Researcher: This site on large ribosomal subunit protein uL24, from Verrucomicrobiota, mixes exposed hydrophobic side chains with many acidic and basic ones. How can an antibody Fv cover the greasy parts without burying charges that have no partner?

The target sequence is: MKNRLKNGDEVVILSGEHKGERGKILQVFPRRERVLVEAINMIKRHQKKESDTKNPEGGILEREAPIHLSKVMKADLYDQRRATKNTGDEGSG

The starting Fv is: VH: EVQLQESGPSLVKPSQTLSLTCSVTGDSITYYSWNWIRKFPGNKLEYMGYINFKGSANYNPSLESRISITRDTSKNQYYLQLNSVTTEDTATYFCARLPYLGFNAYWGQGTTLTVSS VL: QAVVTQESALTTSPGETVTLTCRSSTGAVTKGSAANWVQEKPDHLFTGLIGGRNDRLPGVPARFSGSLIGDKAALTITGAQTEDEAIYFCALRHSSLYVFGGGTKLTVL

Modeller: Structures and outcomes here are computed rather than measured, each effect coming from a comparison of predicted interfaces. Numbering is sequential along each chain, with binder residues marked VH or VL. Each variant is made from, and compared with, the best design so far, the incumbent.

Researcher: I'm curious whether alanine in place of VH Gly102 leaves the target bound more firmly.

Modeller: No, less firmly, by prediction. This CDR-H3 glycine has no steady target contact, yet with alanine the complex cannot be placed reliably. Contacts don't explain that; the loop may need glycine's small size or backbone freedom.

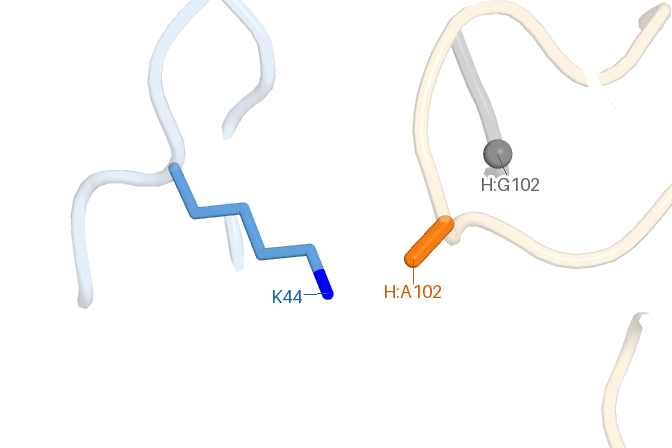
Alanine in place of VH Gly102 near target Lys44, with the old residue gray, the new orange and the target blue. Each close-up shows one of several predicted models, with close polar atoms joined by dashes; only those that persist from model to model count as bonds in the text.

Researcher: What is the expected outcome of phenylalanine in place of VL Arg93?

Modeller: Binding is likely much impaired. The CDR-L3 arginine hydrogen-bonds to the backbone of target Arg22, and the variant has no dependable pose. Phenylalanine's ring cannot donate that bond, which may account for the loss.

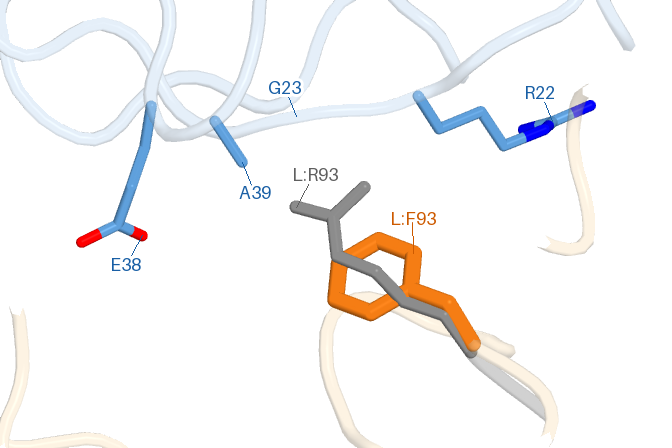
Phenylalanine in place of VL Arg93, laid onto the earlier pose, with target Arg22, Gly23, Glu38 and Ala39.

Researcher: Which way does affinity move with leucine in place of VH Phe103?

Modeller: Sharply downward, as modelled. This CDR-H3 ring rests against target Lys44 and Glu62, and with leucine the docking becomes uncertain. A broad, flat ring probably covers the carbon stems of those charged residues better than a branched chain.

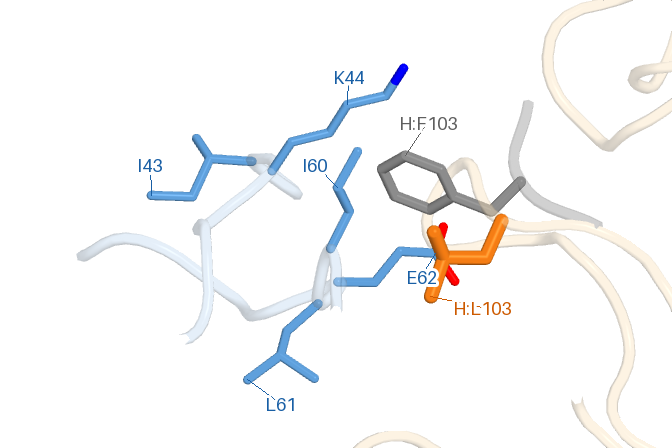
Leucine in place of VH Phe103, laid onto the earlier pose, with target Ile43, Lys44, Ile60, Leu61 and Glu62.

Researcher: Does glutamate in place of VL Ser95 hold the target more firmly?

Modeller: No, the predicted hold is weaker. The CDR-L3 serine hydrogen-bonds to target Glu10, while the variant yields no trustworthy arrangement. A long, charged side chain may fit poorly where a small hydroxyl sits, and glutamate cannot normally donate that bond.

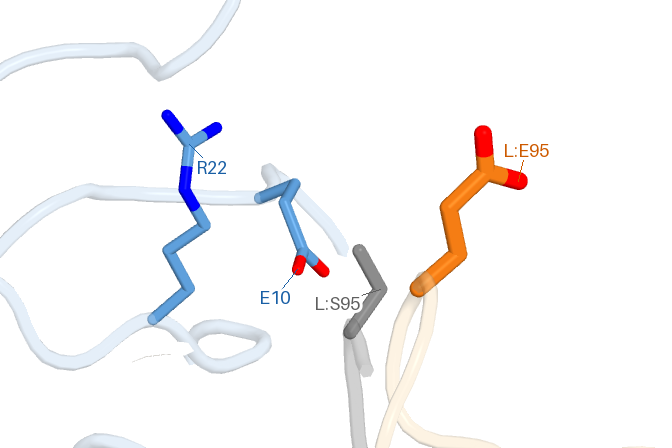
Glutamate in place of VL Ser95, with target Glu10 and Arg22.

Researcher: Give me the expected result of serine in place of VH Ala105.

Modeller: Binding is likely improved, and this variant becomes the incumbent. Neither residue at this CDR-H3 position contacts the target steadily, but elsewhere VL Arg93 gains contact with target Ala39. The benefit may be indirect, perhaps through the way the loop sits.

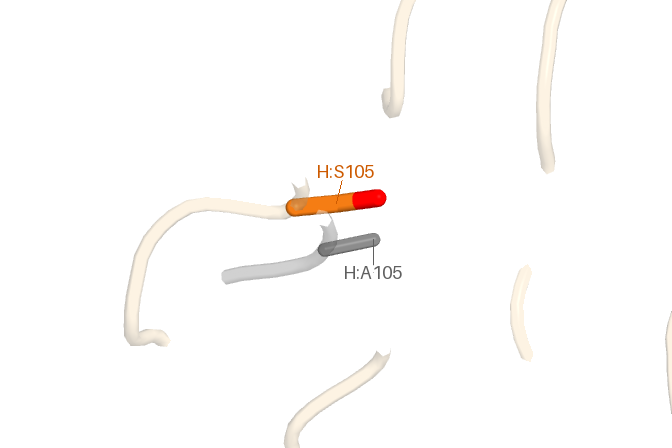
Serine in place of VH Ala105, with no target residue close enough to draw.

Researcher: Where does glutamate in place of VL Gly32 take the affinity?

Modeller: Far downward, in the prediction. This CDR-L1 glycine only grazes target His18 and Glu21, and the variant's placement is unresolved. Glutamate could crowd that spot and bring a negative charge close to target Glu21.

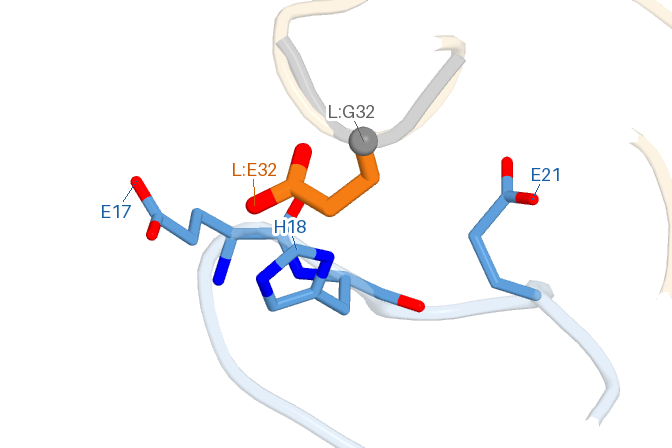
Glutamate in place of VL Gly32, laid onto the earlier pose, with target Glu17, His18 and Glu21.

Researcher: Is the target bound more firmly with leucine in place of VH Tyr106?

Modeller: No, less firmly, as computed. The CDR-H3 tyrosine just brushes target Pro56 and Glu57, and leucine leaves the pose in doubt. Such light contact explains little; the ring may also support its own loop.

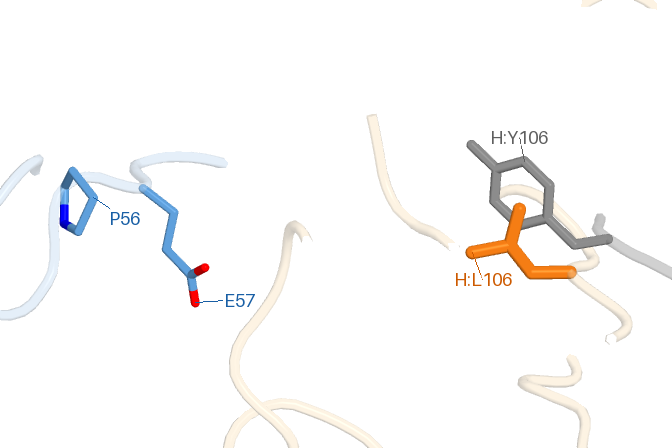
Leucine in place of VH Tyr106, with target Pro56 and Glu57.

Researcher: What should I expect from aspartate in place of VH Leu101?

Modeller: Binding is predicted to be severely impaired. This CDR-H3 leucine nestles among target Met42, Ile43, Lys44 and Glu62, and its backbone hydrogen-bonds to that glutamate. No convincing complex emerges with aspartate, which presumably sacrifices the hydrophobic contact and sets one acid beside another.

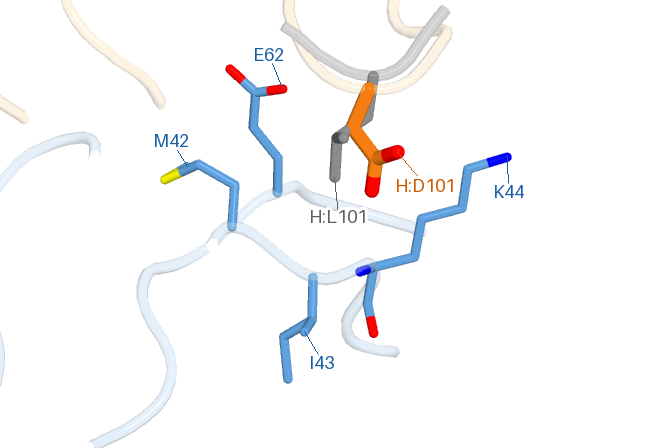
Aspartate in place of VH Leu101, laid onto the earlier pose, with target Met42, Ile43, Lys44 and Glu62.

Researcher: In which direction does affinity go with lysine in place of VL Ser95?

Modeller: Steeply downward, by prediction. In the incumbent the serine lies against target Arg22; with lysine, the binding geometry is uncertain. Repulsion from that arginine may contribute, but since glutamate also loses here, the simpler inference is a need for something small and uncharged.

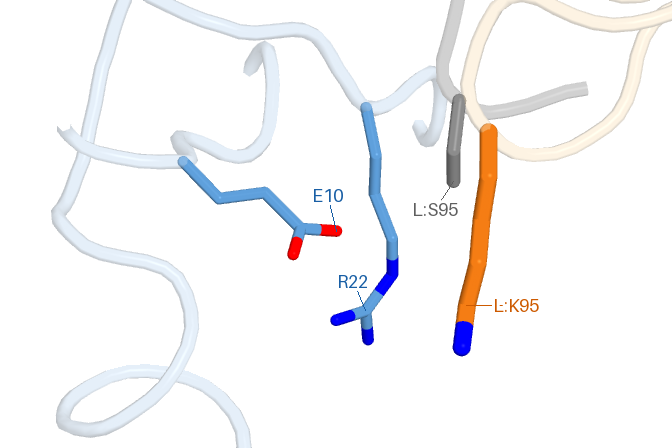
Lysine in place of VL Ser95, with target Glu10 and Arg22.

Researcher: I'd like to know whether histidine in place of VH Tyr32 gives a firmer hold.

Modeller: Yes, the modelled hold is firmer, so histidine joins VH Ser105 in the incumbent. The CDR-H1 tyrosine touches target Leu61 and Glu62, whereas histidine keeps only Leu61. Elsewhere VH Asp27 meets target Pro56, VH Tyr31 meets target Asn55, and VH Asn58 hydrogen-bonds to target Glu38. Target Glu57 loses an unfavorable approach by VH Asp27, but also a hydrogen bond from the VH Asn104 backbone. The smaller polar ring may let neighboring residues settle better.

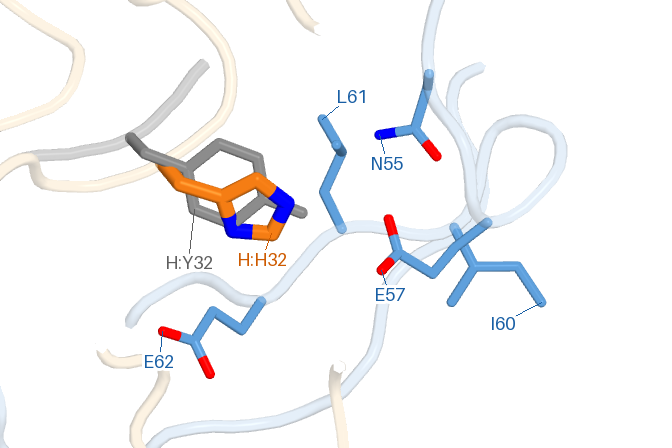
Histidine in place of VH Tyr32, with target Asn55, Glu57, Ile60, Leu61 and Glu62.

Researcher: How is isoleucine in place of VL Ser96 expected to compare with the incumbent?

Modeller: Binding is likely impaired. The CDR-L3 serine skims target Glu21 and Ala39, while isoleucine sits more fully against Ala39. That added contact doesn't explain the decline, though a bulky, branched residue might strain the loop.

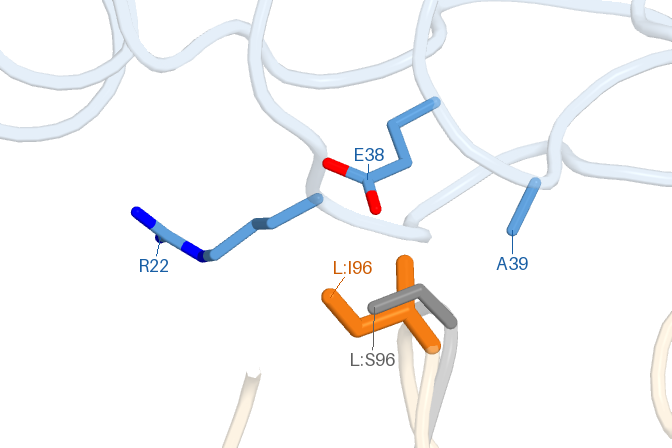
Isoleucine in place of VL Ser96, with target Arg22, Glu38 and Ala39.

Researcher: Which way does phenylalanine in place of VH His32 shift the affinity?

Modeller: A long way down, as computed. Histidine leans on target Leu61, but the phenylalanine variant cannot be positioned with confidence. Both histidine and tyrosine carry polar groups that phenylalanine lacks, so polarity may matter here, although neither shows a hydrogen bond to the target.

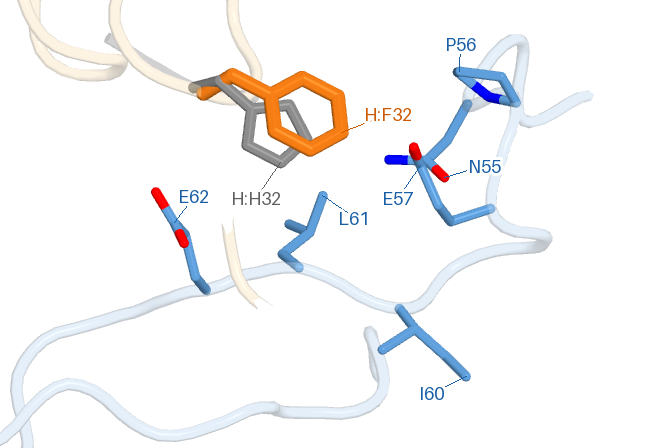
Phenylalanine in place of VH His32, laid onto the earlier pose, with target Asn55, Pro56, Glu57, Ile60, Leu61 and Glu62.

Researcher: Does tyrosine in place of VH Phe53 leave the target more firmly bound?

Modeller: Yes, more firmly in the prediction, and the replacement is carried forward. The CDR-H2 phenylalanine lies against target Arg63. Tyrosine keeps that contact and also touches and hydrogen-bonds to target Glu64. The hydroxyl plausibly supplies the gain, even though VH Asp27 again comes close to the like charge of target Glu57.

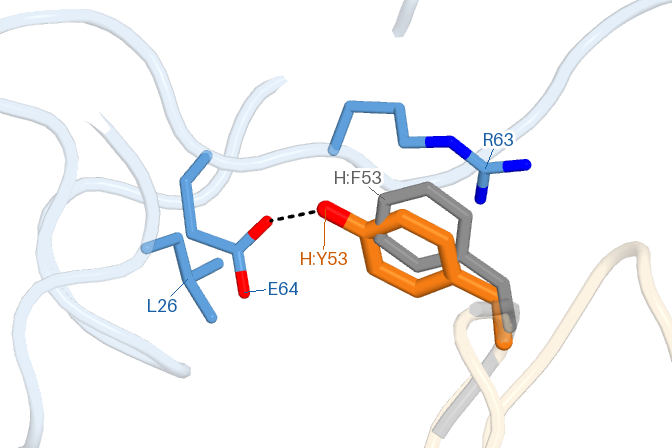
Tyrosine in place of VH Phe53, with target Leu26, Arg63 and Glu64.

Researcher: Tell me the expected outcome of arginine in place of VH Tyr53.

Modeller: Binding is likely impaired. Arginine still touches target Arg63 and forms a salt bridge with target Glu64, but its positive charge now sits beside Arg63, which may offset the bridge. Elsewhere VL Arg53 switches its salt bridge from target Glu17 to Glu21, and VL Ser95 gains a hydrogen bond to target Glu10. Hydrogen bonds from VH Asn58 to target Glu38 and from VL Arg93 to the target Ala39 backbone disappear, so the cost may be spread out.

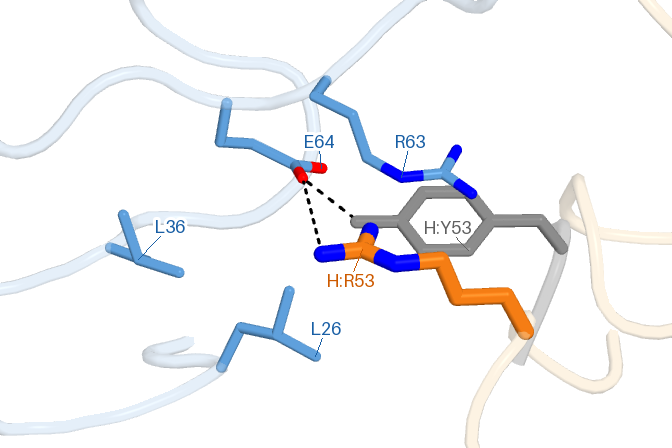
Arginine in place of VH Tyr53, with target Leu26, Leu36, Arg63 and Glu64.

Researcher: How does affinity move with aspartate in place of VH Pro99?

Modeller: Downward, as modelled. The CDR-H3 proline lightly touches target Glu62, and aspartate makes no lasting contact. New hydrogen bonds join VH Ser56 to target Glu38 and VH Tyr100 to target His18. However, those from the VH Tyr31 backbone to target Arg63 and from VH Tyr50 to target Glu38 vanish, and VH Tyr100 leaves target Ala39. Proline's rigidity may keep the loop in a better shape.

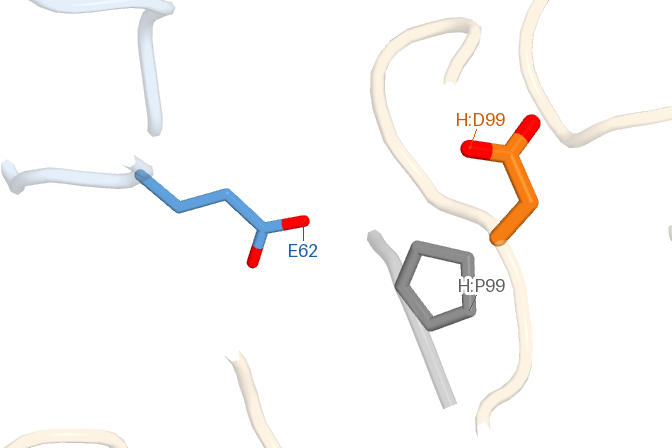
Aspartate in place of VH Pro99, with target Glu62.

Researcher: Is the hold any firmer with leucine in place of VH Tyr53?

Modeller: No, it is predicted to be far weaker. Leucine retains contact with target Arg63 but loses Glu64 altogether. VH Asn58 also loses its hydrogen bond to target Glu38, and VL His94 and VL Ser95 lose their contacts with target Glu21. Of the residues tried here, only tyrosine engages both target Arg63 and Glu64 without adding a charge, which may be its advantage.

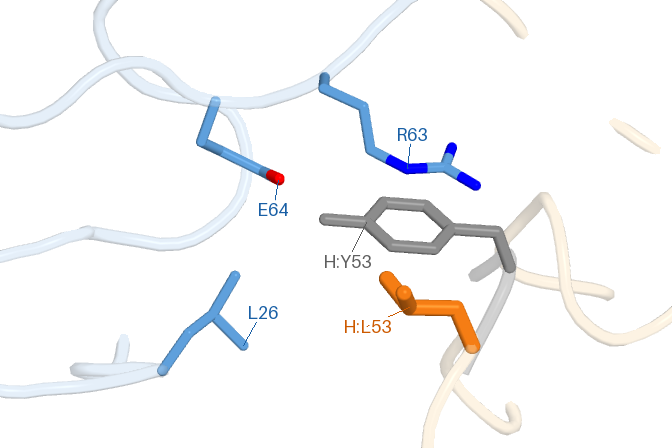
Leucine in place of VH Tyr53, with target Leu26, Arg63 and Glu64.

Researcher: Which design is best overall?

Modeller: The one with serine in place of VH Ala105, histidine in place of VH Tyr32 and tyrosine in place of VH Phe53. Its predicted binding is far better than the starting design's, with moderate confidence in the modelled interface.

Its sequence is: VH: EVQLQESGPSLVKPSQTLSLTCSVTGDSITYHSWNWIRKFPGNKLEYMGYINYKGSANYNPSLESRISITRDTSKNQYYLQLNSVTTEDTATYFCARLPYLGFNSYWGQGTTLTVSS VL: QAVVTQESALTTSPGETVTLTCRSSTGAVTKGSAANWVQEKPDHLFTGLIGGRNDRLPGVPARFSGSLIGDKAALTITGAQTEDEAIYFCALRHSSLYVFGGGTKLTVL

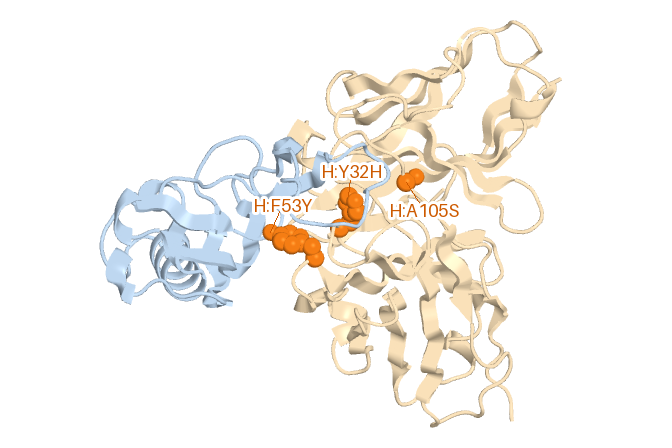
The whole final complex, with the target pale blue, the binder pale orange and the changed side chains, VH His32, Tyr53 and Ser105, as orange spheres.

Researcher: So what does this target want from a binder?

Modeller: The predictions favor a hydrophobic CDR-H3 center, with leucine at VH 101 against target Met42, Ile43, Lys44 and Glu62, and an aromatic ring at VH 103 over target Lys44. Around it, they favor glycine at VH 102, proline at VH 99, serine at VH 105 and tyrosine at VH 106, perhaps for loop shape.

Beyond that center, they favor polar rings: histidine at VH 32, and tyrosine at VH 53 spanning target Arg63 and Glu64. In VL, they favor arginine at 93 to hydrogen-bond to the target backbone, and small, uncharged residues at 32, 95 and 96. The final model also has VH Tyr50, Asn52 and Asn58 hydrogen-bonding to target Glu38, and salt bridges from VH Arg97 to target Glu57 and VL Arg53 to target Glu17, though no variant tests those positions.

The predictions argue against charge at VH 53, 99 or 101 and at VL 32 or 95, against leucine replacing the rings at VH 53, 103 or 106, and against phenylalanine at VH 32 or VL 93. Charged as this surface is, every replacement tried that adds a charge lowers the predicted affinity.